The starting design is an 80-residue helical minibinder that rests its first and third helices against a surface of Xenopus tropicalis colipase made mostly of loops.

Target sequence: IPDEKGLIFNLDNGELCLQTAQCKSGCCHRNSGVSLARCAPKAAETQKCSPLHIYGTYYFCPCESGLTCEVDRSIVGSITNTDYGYCEDQNNTTI

Starting design: SAPMKMRMIFLSEVQKALNKGDFEKAKNENDARNLFKRIMKIVLKKMDEPMSKKDVKMVTFEHFEYLMQVWKRVQRKLAQ

Computed backbone of the complex, before any changes:
Amino acid sequence: IPDEKGLIFNLDNGELCLQTAQCKSGCCHRNSGVSLARCAPKAAETQKCSPLHIYGTYYFCPCESGLTCEVDRSIVGSITNTDYGYCEDQNNTTI
Amino acid sequence: SAPMKMRMIFLSEVQKALNKGDFEKAKNENDARNLFKRIMKIVLKKMDEPMSKKDVKMVTFEHFEYLMQVWKRVQRKLAQ
């Protein structure tokens, strides 16, 4: 019998998943609430990201290690209903 | 949330079925469909929260497609 971790957990990119903990990448990604979710790589610098998963999946994957998901939390960001951010290297933060 | 709880219970039941050899015993698509029905019956009995018809339909579709992926991978390994 194959390794159970390779059938339910530690899934490779492209495999169907129900929640993010199943994926090697740390991201169970779906394009919409009606699409199937599949394991996908974490977001690279400048790519879109979600700060939180929704019911165990992401509309935009979380950032790679070392990057921060920067979401506009200003009044403008709230009005535009922005539910995603962009991955940034915190070393570029202005004081 | 009820959909998240159902998914967690479903994954646990899929793991148990793998350990029992149920996926190996399912020799065709009809067997796999019957295995899914048995698993979902157990999952629904363990749910203690009501779910809308829309949520049940969507979660059931996700669970079926996921189970078919597991079954196909088990059968491919057996054929090697």
């Amino acid at each position: 019998i194959p390794d159970e971790k390779g059938l339910i957990f530690n899934l490779d990119n492209g495999e169907l998943c129900l929640q993010t903990a199943q994926c090697k990448s740390g991201c169970c990604h779906r394009n919409s609430g009606v699409s199937l979710a599949r394991c996908a790589p974490k977001a690279a610098e400048t790519q879109k990201c979600s700060p939180l998963h929704i019911y165990g999946t992401y509309y935009f994957c979380p950032c790679e290690s070392g990057l921060t998901c920067e979401v506009d939390r200003s009044i403008v960001g709230s009005i535009t209903n922005t539910d995603y951010g962009y991955c940034e290297d915190q070393n570029n933060t202005t004081i | 949330s009820a959909p998240m709880k159902m998914r967690m219970i479903f994954l646990s039941e899929v793991q148990k079925a793998l350990n029992k050899g149920d996926f190996e015993k399912a020799k065709n698509e009809n067997d796999a469909r019957n295995l899914f029905k048995r698993i979902m019956k157990i999952v629904l009995k363990k749910m203690d929260e009501p779910m809308s018809k829309k949520d049940v339909k969507m979660v059931t579709f996700e669970h079926f497609e996921y189970l078919m992926q597991v079954w196909k991978r088990v059968q491919r390994k057996l054929a090697q």

Binder Leu11, Leu18 and Tyr66 cover a hydrophobic patch formed by target Leu7, Ile8, Leu16 and Leu18. Beside it, binder Glu62 and Arg73 form salt bridges with target Arg30 and Glu15, respectively.

Every structure and binding verdict here comes from computation, not experiment. Each step edits the reference, meaning the best binder so far.

## Step 1

Problem: Met8 grazes target Gln19, Gln15 contacts target Glu4 and Ile8, and Gln69 contacts target Glu15 and Leu16. What follows from Met8→Thr, Gln15→Arg and Gln69→Leu?

Solution: The trio is predicted to weaken binding and yields no reliable pose. Leucine cannot keep Gln69's hydrogen bond to the target Leu16 backbone, one possible cause.

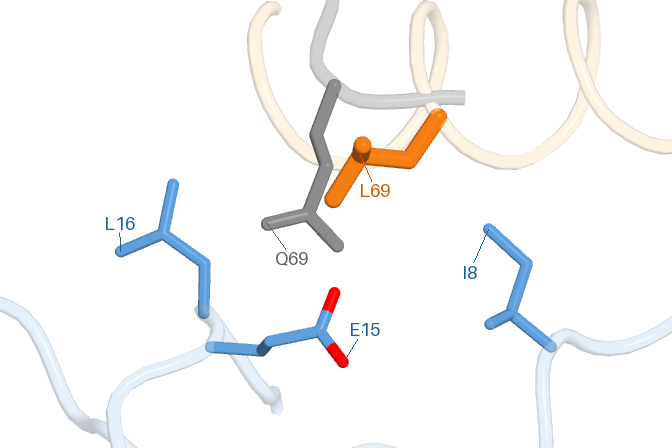
Gln69→Leu near target Ile8, Glu15 and Leu16, with the old side chain gray, the new orange and target residues blue. Each close-up shows one of several predicted models, with close polar atoms joined by dashes; the text follows the consensus of the predictions, so the two can differ.

## Step 2

Problem: Glu24 touches target Ile1, while Lys77 has no steady partner. How do Glu24→Met and Lys77→Trp fare?

Solution: Predicted binding is about unchanged, so the reference stays. Met24 keeps the contact and Trp77 reaches target Ile1, Pro2, Lys5 and Leu7, but losses along the binder's first helix may offset this.

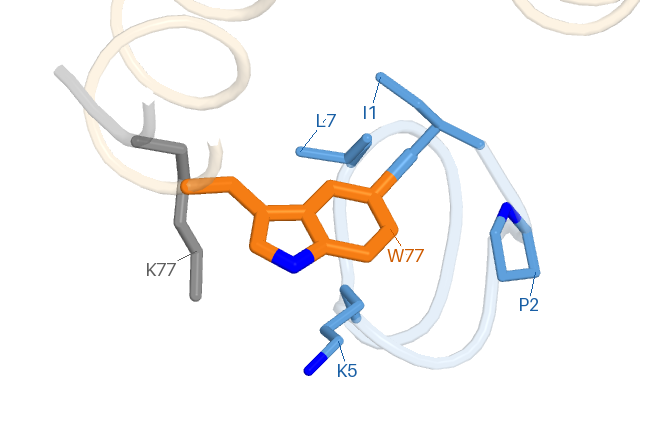
Lys77→Trp near target Ile1, Pro2, Lys5 and Leu7.

## Step 3

Problem: Ile9 lacks a steady contact, Glu24 touches target Ile1, and Met58 meets target Gly33. What do Ile9→Leu, Glu24→Asp and Met58→Phe do?

Solution: This design outperforms in silico and becomes the reference. Phe58 lies against target Val34 and Ser35, while Leu9 and Asp24 hold no steady contact. The ring may suit that loop, though its effect is not isolated.

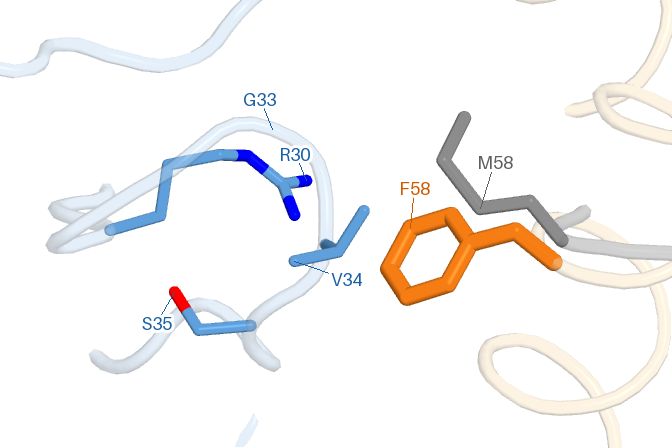
Met58→Phe near target Gly33, Val34 and Ser35.

## Step 4

Problem: Ala26 has no steady partner; Tyr66 covers target Leu16 and Leu18 and hydrogen-bonds to target Gln22. What about Ala26→Leu with Tyr66→Phe?

Solution: The predicted loss is large. With the pose uncertain, contacts cannot show whether either edit or their combination is responsible.

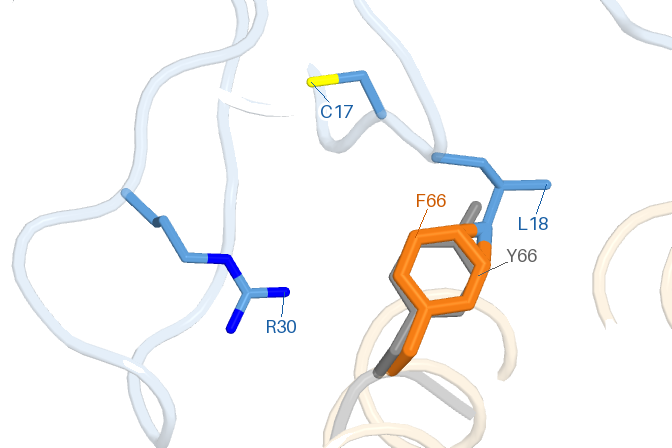
Tyr66→Phe, old binder overlaid on the new pose, near target Cys17, Leu18 and Arg30.

## Step 5

Problem: Binder Leu18 touches target Ile8, Glu62 pairs with target Arg30, and Lys77 brushes target Lys5 and Leu7. How do Leu18→Met, Glu62→Leu and Lys77→Gln compare?

Solution: They are computed to be unfavorable, with no dependable pose. Removing the salt bridge's negative charge may contribute.

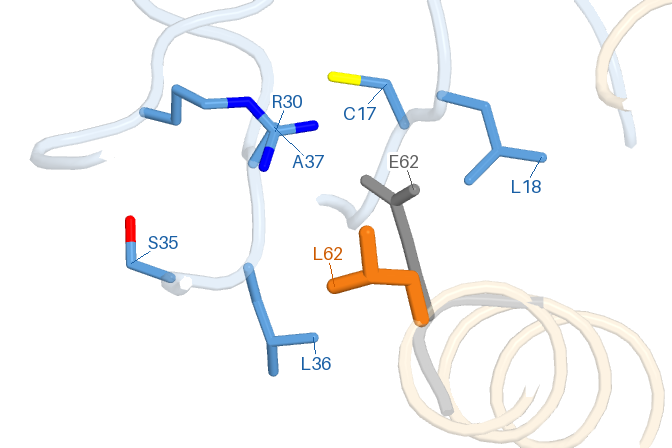
Glu62→Leu near target Leu18, Arg30 and Leu36.

## Step 6

Problem: Met4 contacts target Gln19, Tyr55 and Gly56, and Glu65 contacts target Leu36. What happens with Met4→Thr and Glu65→Phe?

Solution: The pair is predicted to diminish binding sharply, and the placement is unclear. Threonine may lack methionine's reach, or phenylalanine may crowd the interface.

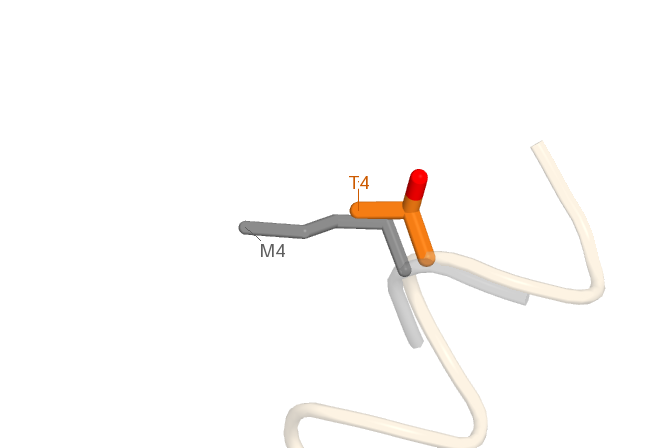
Met4→Thr, old binder overlaid on the new pose, with no target residue close enough to draw.

## Step 7

Problem: Pro3 meets target Tyr55, Glu65 meets target Leu36, and Val70 skims target Leu7. What comes of Pro3→Trp, Glu65→Met and Val70→Leu?

Solution: The design underperforms badly in silico and finds no convincing pose. Added bulk is one conceivable cause.

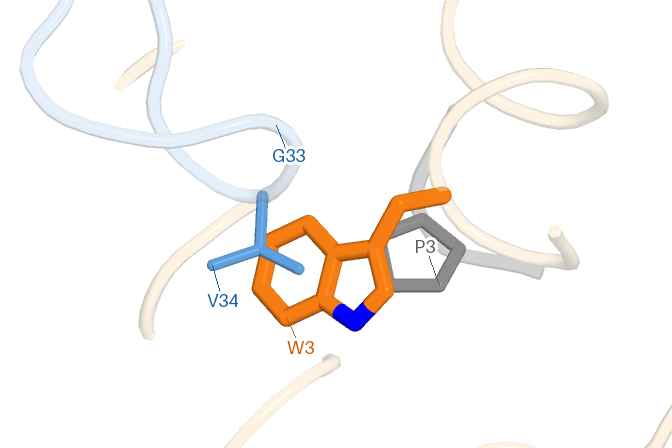
Pro3→Trp, old binder overlaid on the new pose, near target Gly33 and Val34.

## Step 8

Problem: Pro3 touches target Tyr55, Met8 target Gln19, and Tyr66 target Leu16, Leu18 and Gln22. How do Pro3→Glu, Met8→Leu and Tyr66→Phe perform?

Solution: Binding is predicted to weaken greatly. No trustworthy structure emerges to explain why.

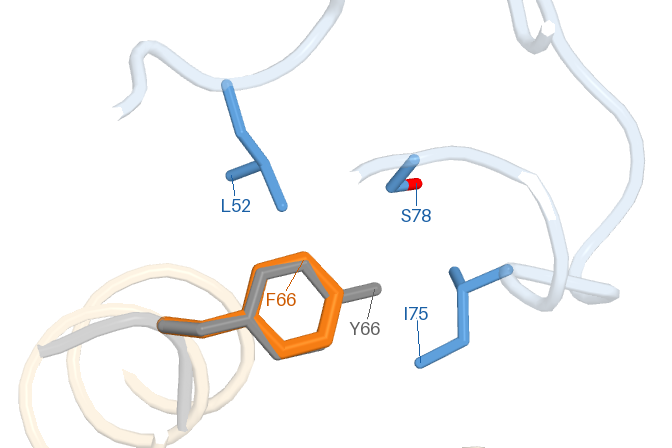
Tyr66→Phe, old binder overlaid on the new pose, near target Leu52, Ile75 and Ser78.

## Step 9

Problem: Leu11 rests on target Leu18 and Gln22, binder Leu18 rests on target Ile8, and Glu62 pairs with target Arg30. What about Leu11→Ala, Leu18→Glu and Glu62→Phe?

Solution: A large predicted loss follows, leaving the pose unresolved. Shrinking one leucine and charging another plausibly strips cover from the hydrophobic patch.

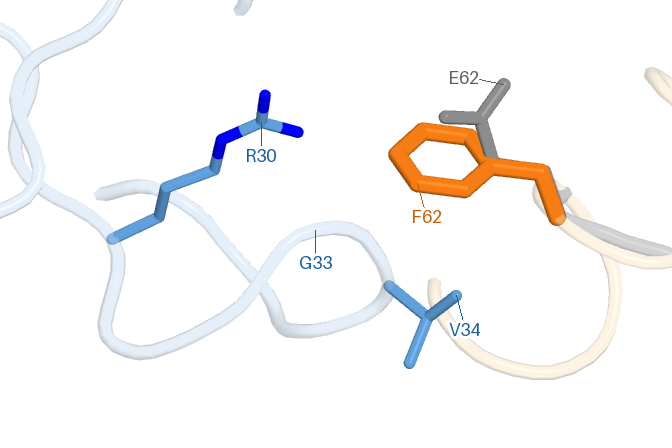
Glu62→Phe, old binder overlaid on the new pose, near target Arg30, Gly33 and Val34.

## Step 10

Problem: Gln15 touches target Ile8, while Glu62 and Arg73 pair with target Arg30 and Glu15. What do Gln15→Phe, Glu62→Val and Arg73→Val bring?

Solution: The set is computed to be very unfavorable, with no settled placement. Short, neutral valines can make neither salt bridge, which probably matters.

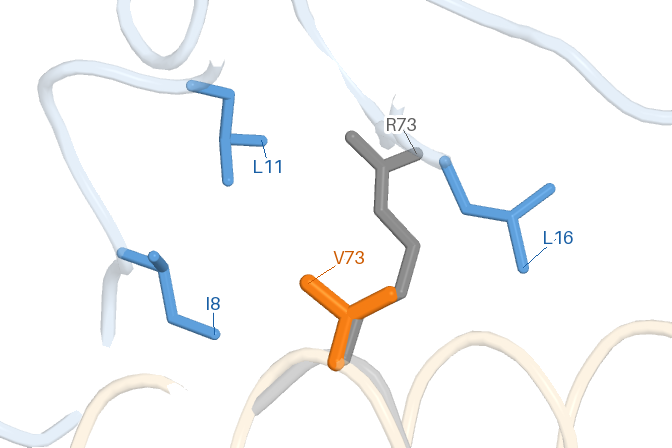
Arg73→Val, old binder overlaid on the new pose, near target Ile8, Leu11 and Leu16.

## Step 11

Problem: Asn19 lacks a steady partner, Arg73 engages target Gly6, Leu7 and Glu15, and Val74 grazes target Leu7. How do Asn19→Val, Arg73→Trp and Val74→Met fare?

Solution: They underperform heavily in silico, and the pose is doubtful. Tryptophan may be a poor substitute for an arginine that supplies both charge and a hydrogen bond to the target backbone.

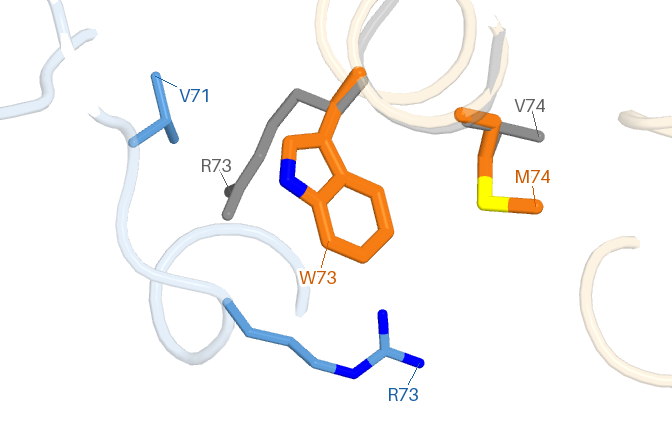
Arg73→Trp and Val74→Met, old binder overlaid on the new pose, near target Val71 and Arg73.

## Step 12

Problem: Ser12 has no steady contact, and Tyr66 meets target Leu16, Leu18 and Gln22. What results from Ser12→Glu with Tyr66→Phe?

Solution: The pair is predicted to strengthen binding and is carried forward. Phe66 covers target Ile8, Leu16 and Leu18, while Glu12 finds no steady partner. Tyrosine's hydrogen bond appears dispensable here, suggesting that the losses in steps 4 and 8 involve the accompanying edits.

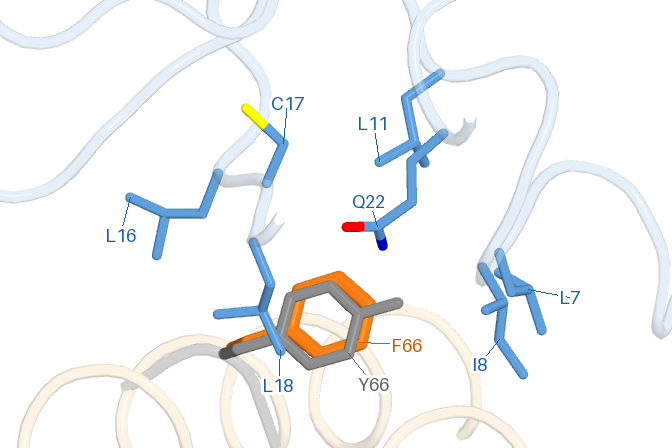
Tyr66→Phe near target Ile8, Leu16, Leu18 and Gln22.

## Step 13

Problem: Phe58 touches target Val34 and Ser35, and Glu62 engages target Leu18 and Arg30. What do Phe58→Trp and Glu62→Trp do?

Solution: The design roughly ties in silico, so the reference stands. Trp58 and Trp62 hydrogen-bond to the backbones of target Gly33 and Cys17, respectively. Trp62 also spreads over target Leu18, Arg30, Leu36, Ala37 and Thr57, perhaps compensating for the missing salt bridge.

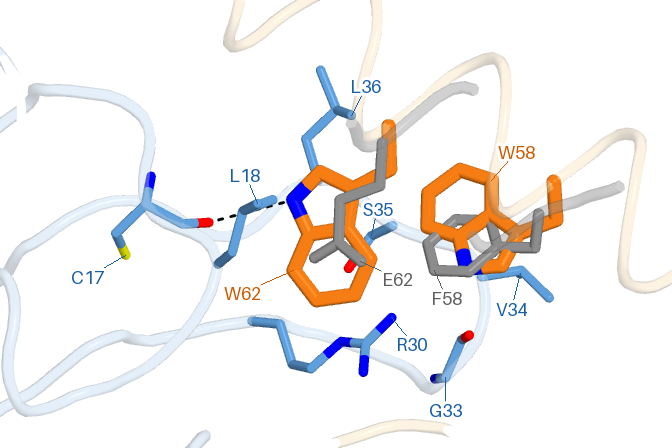
Glu62→Trp and Phe58→Trp near target Cys17, Leu18, Arg30, Gly33 and Leu36.

## Step 14

Problem: Glu65 touches target Leu36, and Gln69 hydrogen-bonds to the target Leu16 backbone. What follows from Glu65→Met and Gln69→Leu?

Solution: The predicted loss is steep, without a credible pose. As in step 1, leucine may leave a target backbone group without its polar partner.

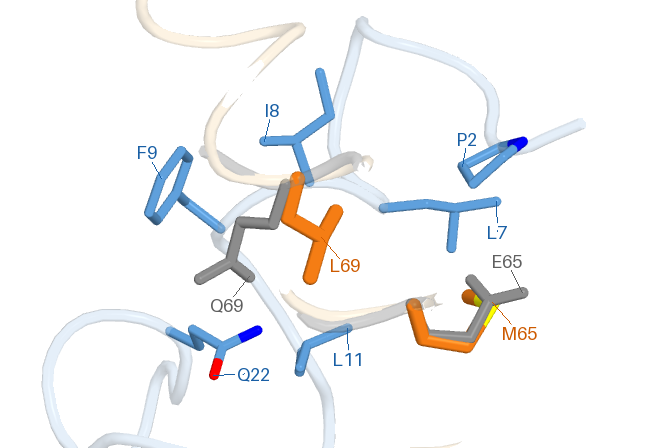
Gln69→Leu and Glu65→Met, old binder overlaid on the new pose, near target Leu7, Ile8 and Phe9.

## Step 15

Problem: Ser1 meets target Tyr55, and Leu11 meets target Leu18 and Gln22. How do Ser1→Arg and Leu11→Gln compare?

Solution: They are predicted to diminish binding greatly, and the arrangement is uncertain. Polar glutamine may sit poorly on the hydrophobic patch.

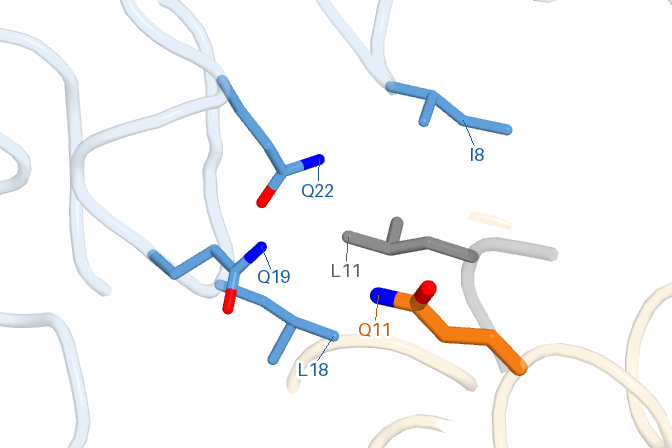
Leu11→Gln near target Ile8, Leu18, Gln19 and Gln22.

## Step 16

Problem: Phe58 contacts target Val34 and Ser35, His63 target Leu18, and Glu65 target Leu36. What about Phe58→Met, His63→Leu and Glu65→Met?

Solution: Computed binding holds about level, and the edits are not kept. Met58 retains only target Val34, Leu63 keeps target Leu18, and Met65 brushes target Leu16 and Leu36. Methionine seems tolerable at 65, pointing suspicion in step 14 toward Gln69→Leu.

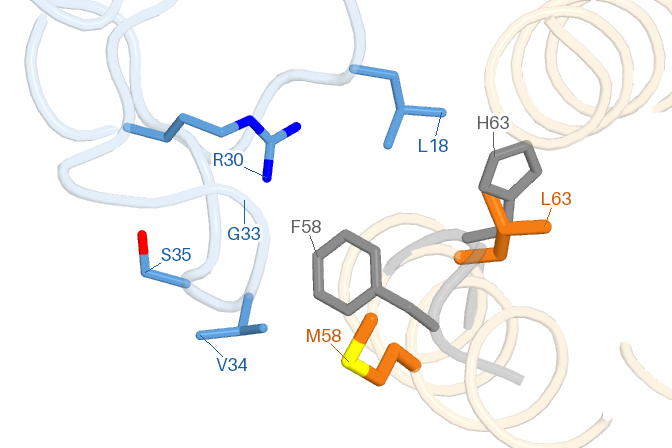
Phe58→Met and His63→Leu near target Leu18, Val34 and Ser35.

## Step 17

Problem: Ala26 has no steady partner, and Phe58 rests on target Val34 and Ser35. What comes of Ala26→Leu and Phe58→Met?

Solution: The pair underperforms in silico. Leu26 gains no steady contact, and Met58 touches target Val34, Ser35 and Leu36. These local contacts do not explain the loss, though binder Ser1, Arg7 and His63 lose interactions elsewhere.

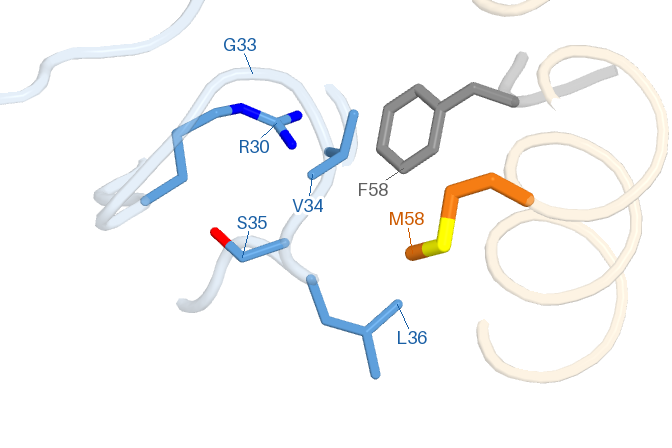
Phe58→Met near target Val34, Ser35 and Leu36.

## Step 18

Problem: His63 touches target Leu18, while Trp71 and Gln75 lack steady contacts. How do His63→Leu, Trp71→Tyr and Gln75→Leu perform?

Solution: They are predicted to boost binding greatly, giving a new reference. Leu63 stays on target Leu18, and the other two remain without steady partners. Elsewhere, binder Phe58 gains target Leu36 and binder Val74 gains target Leu7. A better hydrophobic match or a subtly reseated helix could be responsible, but no edit earns the credit alone.

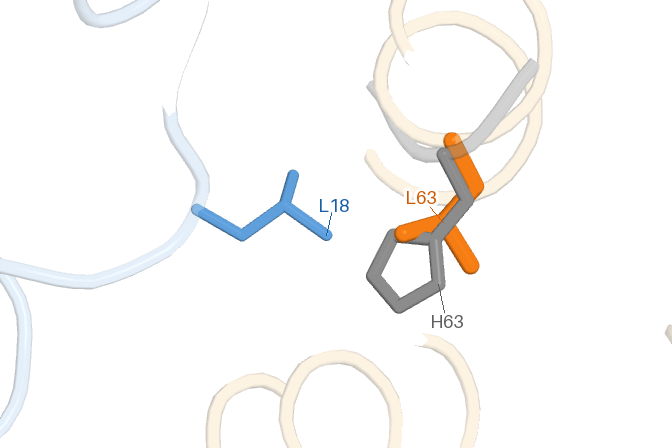
His63→Leu beside target Leu18.

## Step 19

Problem: Phe36, in the binder's second helix, has no steady target contact; Phe58 covers target Val34, Ser35 and Leu36. What do Phe36→His and Phe58→Met bring?

Solution: The result is a large predicted loss. Met58 keeps only target Val34, and His36 finds no steady partner. Reduced loop coverage may contribute, or histidine may disturb the binder's own packing.

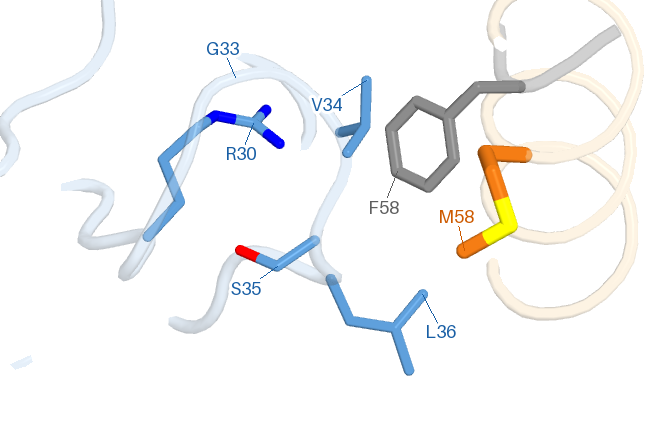
Phe58→Met near target Arg30, Val34, Ser35 and Leu36.

## What colipase asks of a binder

The overall best design comes from step 18 and also carries the edits of steps 3 and 12. It far outperforms the start in silico, with a confidently modelled interface.

Final design: SAPMKMRMLFLEEVQKALNKGDFDKAKNENDARNLFKRIMKIVLKKMDEPMSKKDVKFVTFELFEFLMQVYKRVLRKLAQ

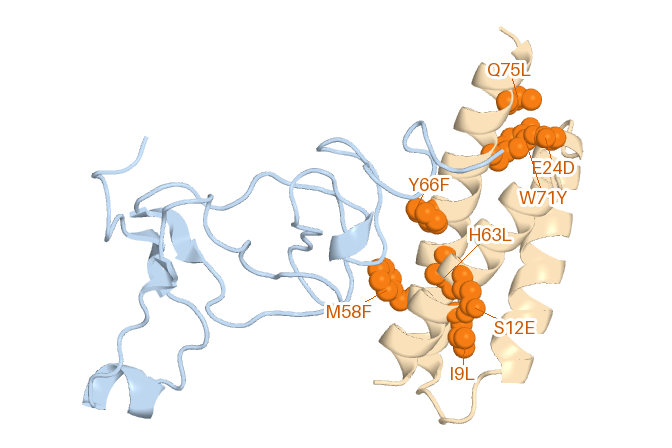
The final complex, with the target pale blue, the binder pale orange and side chains that differ from the start as orange spheres.

The predictions favor a hydrophobic center: leucines at binder positions 11, 18 and 63 and phenylalanine at 66, together covering target Leu7, Ile8, Leu16 and Leu18. Aromatic rings at binder 58 and 61 extend that cover to the target loop from Val34 to Leu36.

Around this center, they favor matched polar groups: binder Gln69 for the target Leu16 backbone, binder Arg73 for target Glu15 and the Gly6 backbone, and binder Glu62 for target Arg30. Tryptophan at 62 is tolerated alongside Trp58.

They argue against small or polar replacements for binder Leu11, a charge at binder 18, and hydrophobic replacements for binder Gln69 or Arg73. Extra contacts alone do not ensure a predicted gain, and because the edits come in groups, each preference remains an inference.